# Designing a nanobody against LolA

The target is the outer membrane lipoprotein carrier protein LolA from Pseudidiomarina sediminum.

Target sequence: MSLYRYLLLLSCTIIMLGSPRVGAQDAPSDALKNFLAAQQQPLPLHVNFVQRRSIEGLPRPLVSEGELTITATQVLWHTQQPLQQQLTISAEGITAGGDGTTMRGSEVVAQLLLAVLQGDAEALAQSFSYQQTEHCLALQPKAAQLQQFIREITSCGSAGIEQVTIEETQGNRSVITFTPRESQADATH

Starting nanobody, numbered sequentially rather than by an antibody scheme: QVQLQESGGGLVQSGGSLRLSCAASRNDLELYLMGWYRQAPGNQRELVASILRDGTINYVDSVKGRFTISRDIAENTVYLQMNSLNPEDTAVYYCKGTSLLLSFSFNYWGKGTQVTVSS

Co-folded model of the target and the binder:
Amino acid sequence: MSLYRYLLLLSCTIIMLGSPRVGAQDAPSDALKNFLAAQQQPLPLHVNFVQRRSIEGLPRPLVSEGELTITATQVLWHTQQPLQQQLTISAEGITAGGDGTTMRGSEVVAQLLLAVLQGDAEALAQSFSYQQTEHCLALQPKAAQLQQFIREITSCGSAGIEQVTIEETQGNRSVITFTPRESQADATH
Amino acid sequence: QVQLQESGGGLVQSGGSLRLSCAASRNDLELYLMGWYRQAPGNQRELVASILRDGTINYVDSVKGRFTISRDIAENTVYLQMNSLNPEDTAVYYCKGTSLLLSFSFNYWGKGTQVTVSS
């Protein structure tokens, strides 16, 4: 079954994958709101990323690089190396290219990634249990269906998201490091 | 769910050859990485060979020069040509595919095919 069909099962067929099911989620704590507010930067936000994926059985991490543009309504995820690919993440799902058809069943993953990247306290509290340190937020999915592929997401940064670590249930791990993307004209933007 | 299906296993005499193949149930999912793993009784599953979308190949030392991995990207199919087999190659051989979506890496495993090398 394809990746988007796996995501469809998470979004549409929670009952089919059995129990336990996560009920209604709590409102975000004041501490979570304050953490995200302190970390937030003005949108649109332009960053470069380096992603290192550790996949079990491979001797070296897979490395990809590119840029993200984070807006209030979507994220443009542009991988530049090793291969060019642009994906748009919105509340409606994940779309290849600017004009492509939305991947069917990608809504849940898209909404989770938006919540993490935009720092949406309401959405995060609905989907995750969480623990905070001074500069990091550790997130564990509440829904059993999400637990099938995500064990934990850790987002760290003091003046914006600097690093996201994803620990997947099957043992793959991803570390994504973000750096500001500055124009040639001025570093003060 | 994506299903991977191995074929080509069986019984072979020492010094013989087998060709394994593995196909994904769907062609519309791009698998950035495909590979072969094996597990002998009582042992952990170990990598045998892997091949990336860009053609980069990795072999475990014990099979170098004897085994050849190749893939058909359009059909999401991976092959393992196994020559000069010896009894230590006896194991269940598993196909693995890994797809990448944004920040995630999804693994898909086949059910395995038995390879038995008799002395």

Every structure here is a prediction, and all statements about binding are inferred from those structures, not measured.

## Trial 1: tyrosine for Leu29, leucine for Lys96, arginine for Phe104

With tyrosine in place of the binder's Leu29, leucine in place of Lys96 and arginine in place of Phe104, the predicted interface is plausibly far less stable. The variant cannot be placed reliably on the target.

In the parent sequence, the best design so far, Leu29 in CDR1 makes no lasting contact. In CDR3, Lys96 hydrogen-bonds to the backbone of target Glu56, and Phe104 sits among target Val109, Leu113, Ile150 and Ile166. Burying a charge in that hydrophobic pocket would be costly, although the replacements share the blame.

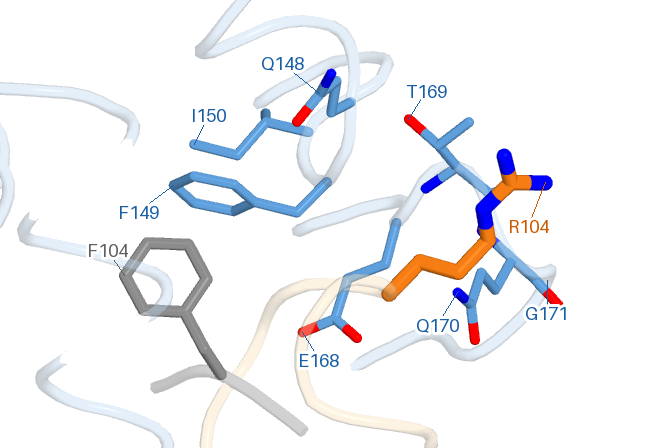
Arginine in place of Phe104, laid onto the parent's pose near target Phe149, Ile150 and Glu168, with the old side chain gray, the new one orange and target residues blue. Throughout, dashed lines are the polar contacts of just the one model drawn; only those that persist from model to model count as bonds in the text.

## Trial 2: glutamine for Phe104, phenylalanine for Tyr108

With glutamine in place of Phe104 and phenylalanine in place of Tyr108, the binder likely binds far more loosely in the prediction. Again, no dependable binding position emerges.

The binder's Tyr108, in CDR3, has no persistent contact to lose, so suspicion falls on position 104. Glutamine is neutral, but its amide needs hydrogen-bond partners that hydrophobic side chains cannot supply.

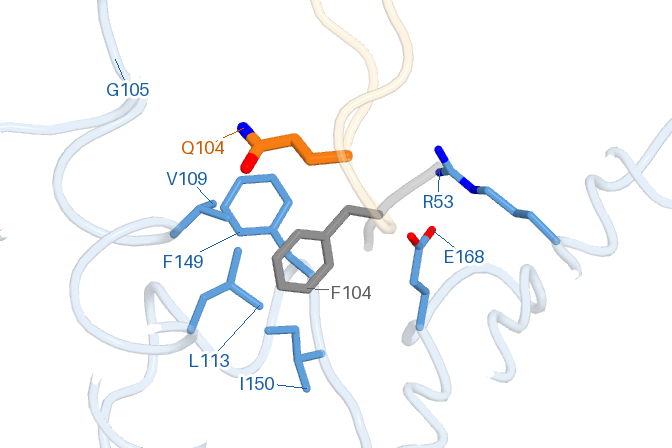
Glutamine in place of Phe104, with target Val109, Leu113 and Ile150.

## Trial 3: tyrosine for Phe106

Tyrosine in place of Phe106 is expected to weaken binding.

This CDR3 ring rests against Phe149 on a target helix. Tyrosine keeps that contact and also reaches target Gln170, so the contacts do not explain the decline. The added hydroxyl may give up water without adequate compensation.

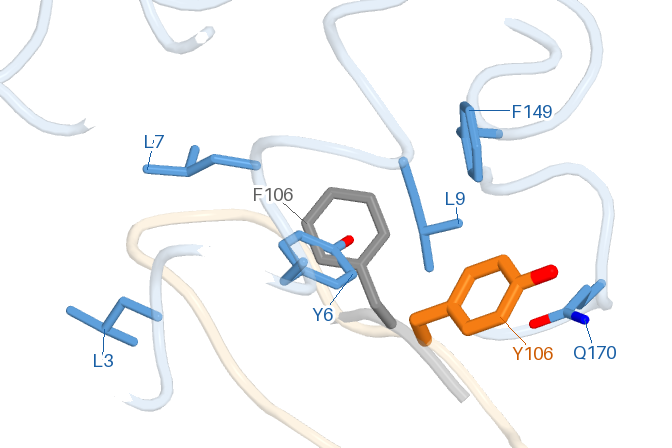
Tyrosine in place of Phe106, with target Phe149 and Gln170.

## Trial 4: tryptophan for Tyr32, methionine for Leu33, tyrosine for Leu101

With tryptophan in place of Tyr32, methionine in place of Leu33 and tyrosine in place of Leu101, the modelled interface is plausibly less stable.

In CDR1, Trp32 keeps target Leu62 and adds Pro82, while Met33 stays against target Leu58. In CDR3, Tyr101 meets target Ile94 and Met103, as leucine does. With these partners preserved, the cause is unclear.

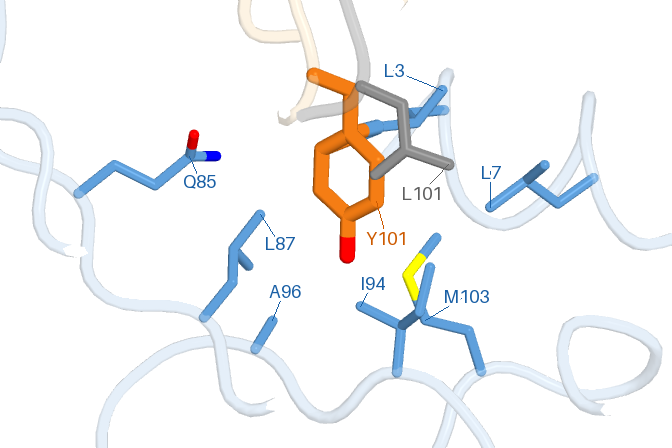
Tyrosine in place of Leu101, with target Leu87, Ile94 and Met103.

## Trial 5: methionine for Leu52

With methionine in place of Leu52, the binder is predicted to bind about as before.

The flexible CDR2 side chain retains target Leu62 and extends to target Leu58, while binder Thr98 gains contact with target Ile55. This patch seems to accept either hydrophobic residue. The parent sequence remains the starting design.

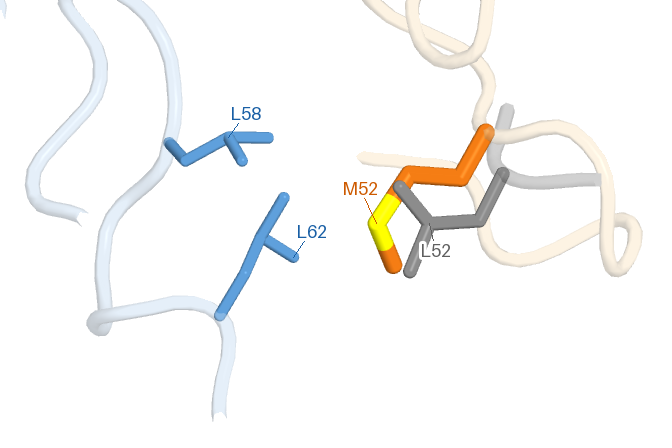
Methionine in place of Leu52, with target Leu58 and Leu62.

## Trial 6: aspartate for Asn107

Aspartate in place of Asn107 is expected to improve binding, and the variant becomes the parent sequence.

Both residues hydrogen-bond from CDR3 to Asn172 on a target strand. They have nearly the same shape, but a charged carboxylate may accept that bond more strongly. The contacts themselves show no difference.

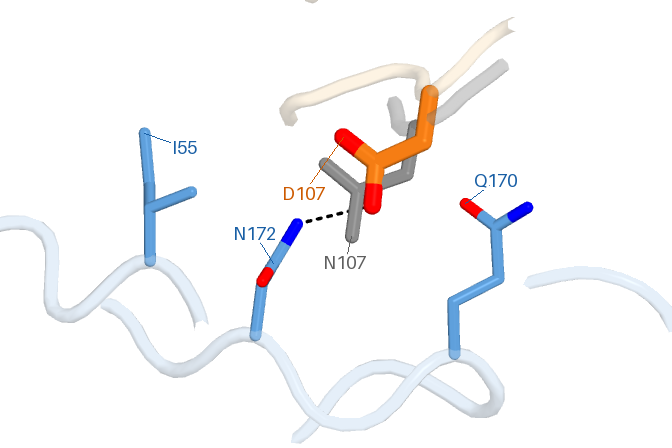
Aspartate in place of Asn107, with target Gln170 and Asn172.

## Trial 7: tyrosine for Asn58, proline for Ser103, isoleucine for Phe104

With tyrosine in place of Asn58, proline in place of Ser103 and isoleucine in place of Phe104, the computed interface is plausibly far more stable. All three are carried forward.

In CDR2, Asn58 touches target Pro59, whereas Tyr58 covers both Leu58 and Pro59 of that target loop. Pro103 keeps serine's backbone hydrogen bond to target Gln51 and adds contact with target Trp77 and Leu113; its ring may also stiffen CDR3.

Ile104 retains target Ile150 and Ile166 and meets Glu168, giving up Val109, Leu113 and a backbone bond to target Arg53. Binder Leu100 now bonds to Arg53 through its backbone. Proline and isoleucine appear to share the hydrophobic surface that phenylalanine occupies in the parent, but no single replacement can take the credit.

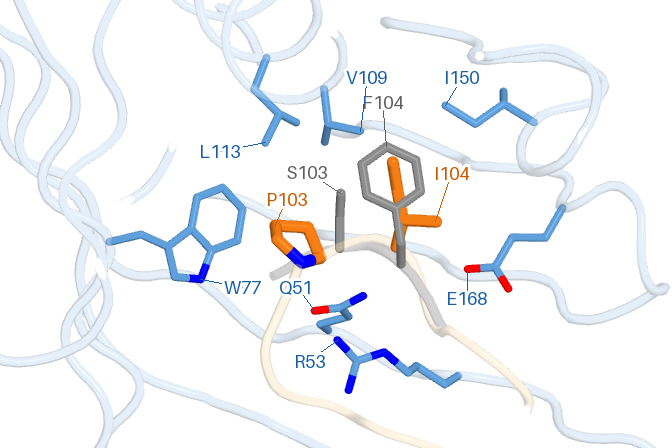
Proline in place of Ser103 and isoleucine in place of Phe104, with target Gln51, Trp77, Leu113 and Ile150.

## Trial 8: valine for Leu100

With valine in place of Leu100, the binder likely binds as before, according to the prediction.

Valine preserves both the backbone bond and the side-chain contact with target Arg53. It also touches target Leu62, which binder Leu52 releases. A slightly smaller aliphatic residue seems adequate at this CDR3 position, and the parent sequence keeps leucine.

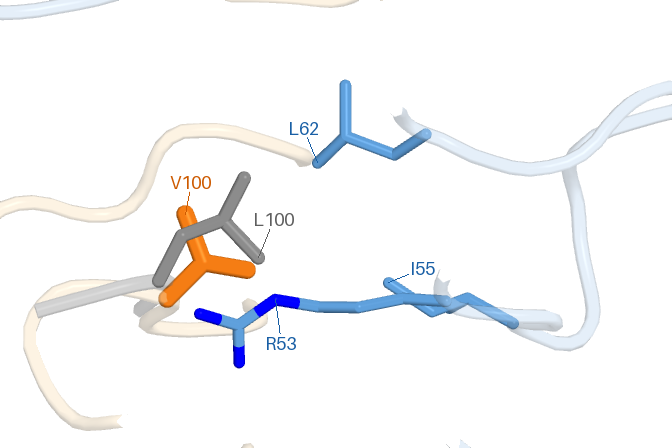
Valine in place of Leu100, with target Arg53, Ile55 and Leu62.

## Trial 9: arginine for Ser50

Arginine in place of Ser50 is expected to weaken binding.

Serine in CDR2 only grazes target Leu58, while arginine lies against it. Binder Leu101 gains a backbone bond to target Gln85, but binder Tyr32 loses target Pro82 and Leu83. A bulky, charged group beside a hydrophobic residue may shift the binder unfavorably.

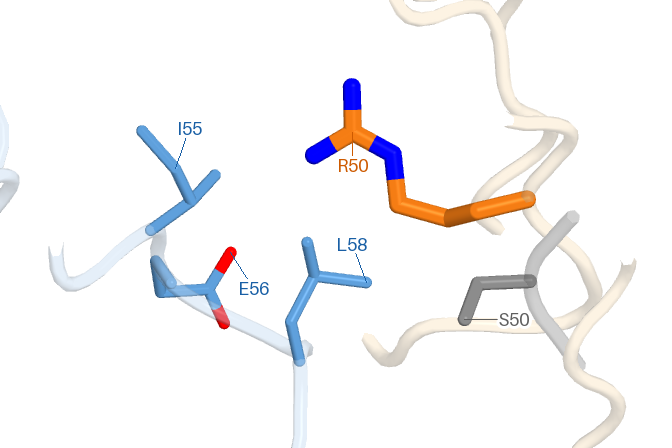
Arginine in place of Ser50, with target Ile55, Glu56 and Leu58.

## Trial 10: lysine for Tyr58

With lysine in place of Tyr58, the predicted interface is plausibly less stable.

The binder's tyrosine covers target Leu58 and Pro59, whereas lysine meets only Gly57. Binder Leu33 and Leu52 also lose hydrophobic contacts. This lone replacement suggests that the target loop suits a flat ring better than a flexible, charged chain.

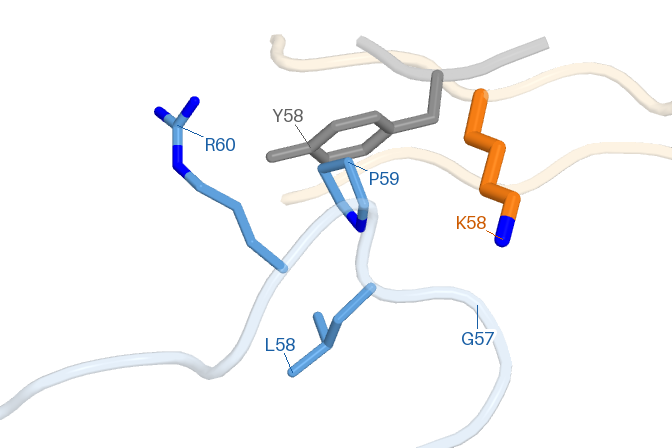
Lysine in place of binder Tyr58, with target Gly57, Leu58 and Pro59.

## Trial 11: tyrosine for Leu33, isoleucine for Leu102, tryptophan for Asp107

With tyrosine in place of Leu33, isoleucine in place of Leu102 and tryptophan in place of Asp107, the binder is predicted to bind far more loosely.

Tyr33 keeps target Ile55 and Leu58. Ile102, in CDR3, stays against target Leu87 and Ile94 but trades Met103 for Val109. Trp107 rests on target Phe149 and Gln170, forfeiting the hydrogen bond to Asn172. Framework Tyr37 also loses its bond to the backbone of target Glu56. The lost bonds may matter, but their effects cannot be separated from the altered packing.

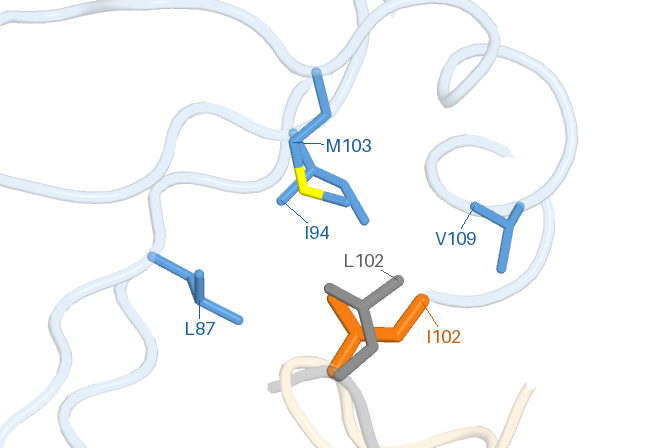
Isoleucine in place of Leu102, with target Leu87, Ile94, Met103 and Val109.

## Trial 12: serine for Leu102, glutamate for Asp107

Serine in place of Leu102, together with glutamate in place of Asp107, is expected to weaken binding.

Ser102 keeps the backbone bond to target Arg53 but is too small to reach Leu87, Ile94 and Met103. Glu107 still bonds to target Asn172, so the vacated hydrophobic patch is the likelier cause. Binder Tyr37 and Phe106 also lose their hold on target Glu56 and Phe149, respectively.

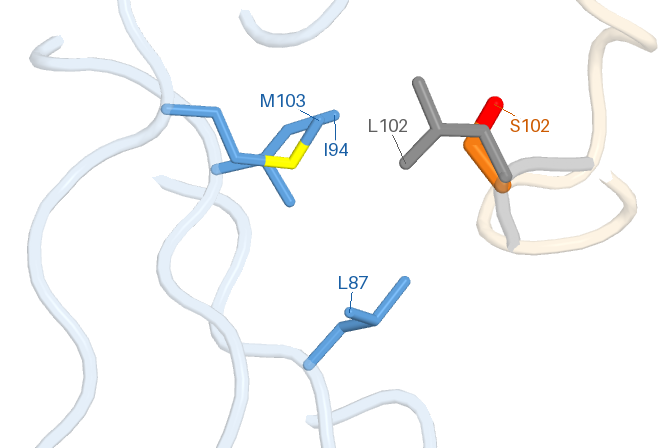
Serine in place of Leu102, with target Leu87, Ile94 and Met103.

## Trial 13: aspartate for Glu30, histidine for Leu100, phenylalanine for Leu102

With aspartate in place of Glu30, histidine in place of Leu100 and phenylalanine in place of Leu102, the modelled interface is plausibly far less stable.

Asp30 in CDR1 gives up only a marginal contact with target Leu83. His100 merely brushes target Arg53 and Gln85. Phe102 keeps target Leu87 but exchanges Ile94 and Met103 for Trp77. Both CDR3 positions lose their backbone bonds to target Arg53, suggesting that the rings displace the loop.

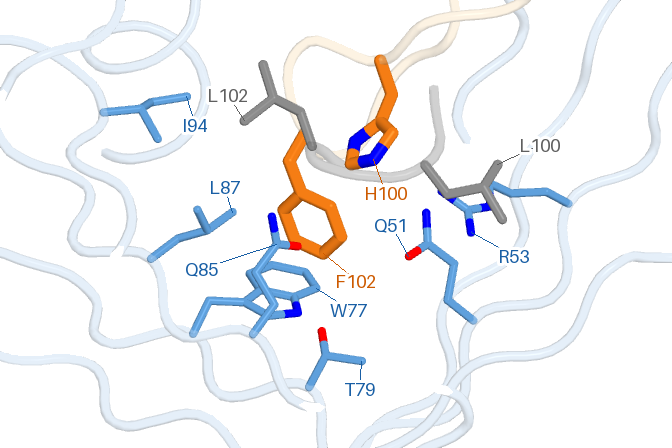
Phenylalanine in place of Leu102 and histidine in place of Leu100, with target Arg53, Trp77, Gln85 and Leu87.

## Trial 14: arginine for Leu102

With arginine in place of Leu102, the binder likely binds far more loosely in the prediction.

The backbone bond to target Arg53 survives, but the side chain keeps only Met103, losing Leu87 and Ile94. Neighboring binder Leu101 also loses target Leu87 and Met103. Because this replacement comes alone, it shows that position 102 matters, probably because its hydrophobic surroundings accommodate charge poorly.

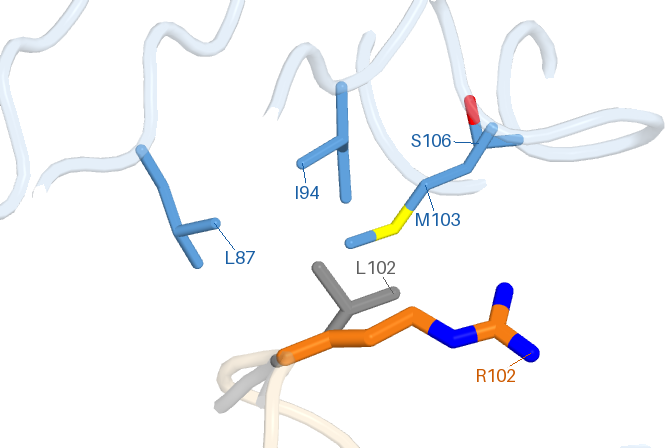
Arginine in place of Leu102, with target Leu87, Ile94 and Met103.

## Trial 15: asparagine for Leu31, aspartate for Leu101

Asparagine in place of Leu31, together with aspartate in place of Leu101, is expected to improve binding. Both join the parent sequence.

Neither residue at CDR1 position 31 contacts the target consistently. Leu101 rests against target Gln85, Leu87 and Met103, whereas Asp101 only skims the first two. Binder Ser105 gains a hydrogen bond to target Asn172 and framework Leu47 reaches target Leu58, while CDR1 loses some packing. The contacts do not clearly explain the gain; polar residues may simply suit these positions if they face solvent.

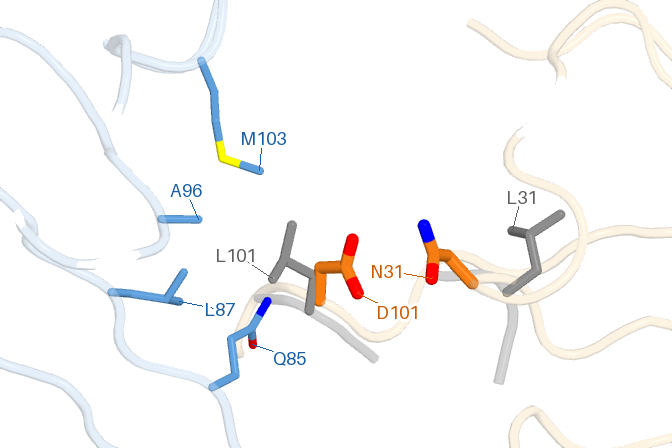
Aspartate in place of Leu101 and asparagine in place of Leu31, with target Gln85, Leu87 and Met103.

## Trial 16: tryptophan for Tyr58, leucine for Ile104, leucine for Ser105

With tryptophan in place of Tyr58 and leucine in place of both Ile104 and Ser105, the computed interface is plausibly far less stable.

Trp58 keeps target Leu58 and Pro59. Leu104 retains target Ile150 and Ile166, adding Val109, Leu113 and a backbone bond to Glu168. Leu105, however, abandons serine's hydrogen bonds to target Glu168 and Asn172 and meets Met103 instead. Binder Leu100 and Leu102 lose their backbone bonds to target Arg53, while Asp101 finds new partners. CDR3 appears to slip out of alignment, though the responsible replacement is uncertain.

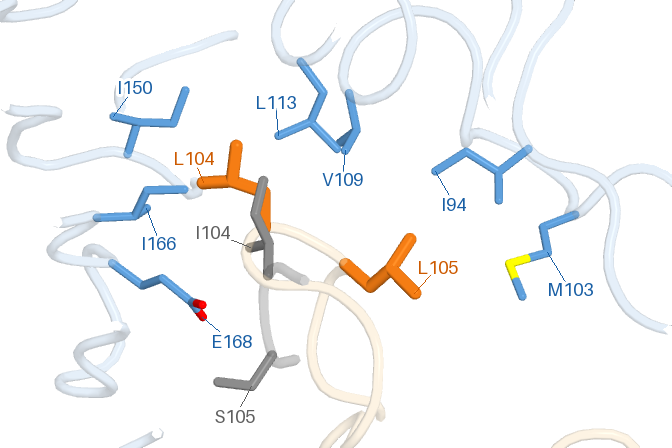
Leucine in place of both Ile104 and Ser105, with target Met103, Leu113, Ile150 and Glu168.

## Trial 17: aspartate for Ser105

With aspartate in place of Ser105, the binder is predicted to bind far more loosely.

The backbone bond to target Glu168 remains, but the side-chain bonds to Glu168 and Asn172 disappear. Aspartate cannot donate a hydrogen bond as serine does, and its negative charge lies close to that of Glu168. Repulsion is a likely cause, with binder Tyr37 and Leu100 also losing hydrogen bonds.

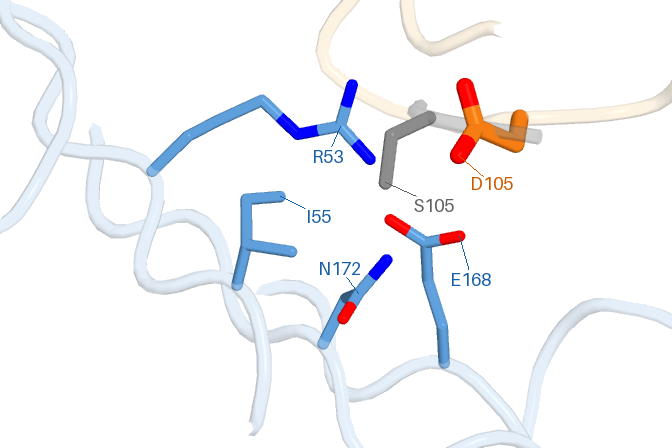
Aspartate in place of Ser105, with target Glu168 and Asn172.

## What LolA wants from a binder

The best design comes from trial 15 and carries Asn31, Tyr58, Asp101, Pro103, Ile104 and Asp107. Its interface is confidently modelled, and it is predicted to bind far better than the starting nanobody.

Final sequence: QVQLQESGGGLVQSGGSLRLSCAASRNDLENYLMGWYRQAPGNQRELVASILRDGTIYYVDSVKGRFTISRDIAENTVYLQMNSLNPEDTAVYYCKGTSLDLPISFDYWGKGTQVTVSS

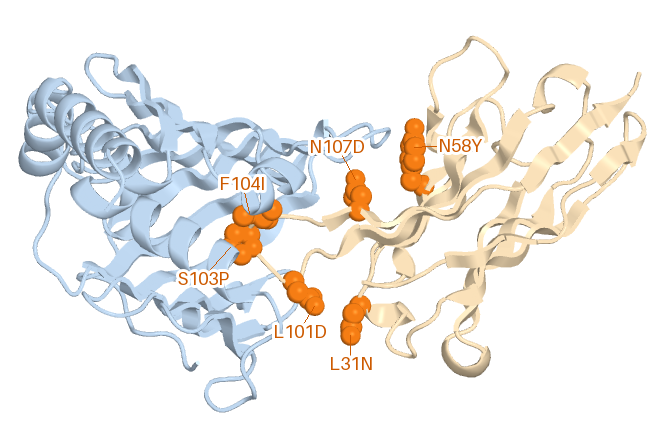
The final complex, with the target pale blue, the binder pale orange and side chains that differ from the start as orange spheres.

The predictions favor a CDR3 held against the target's strands by backbone hydrogen bonds: binder positions 100 and 102 to Arg53, 103 to Gln51, and 105 to Glu168. Along this loop, they favor an aliphatic residue at 100, leucine at 102 against target Leu87, Ile94 and Met103, and phenylalanine at 106 against target Phe149. Pro103 and Ile104, introduced together, cover the hydrophobic surface around target Trp77, Leu113, Ile150 and Ile166.

Beside target Glu168 and Asn172, the predictions favor small hydrogen-bonding side chains, with serine at 105 and aspartate at 107. Position 101 need not be hydrophobic. Outside CDR3, they favor tyrosine at 58 over the target's Leu58 and Pro59, with leucine or methionine at 52 against target Leu62.

They disfavor positive charge at binder positions 50, 58 and 102, negative charge at 105, a hydroxyl on the ring at 106, and probably polar side chains at 104. Added hydrophobic contact does not appear to compensate for pulling CDR3 away from its backbone bonds.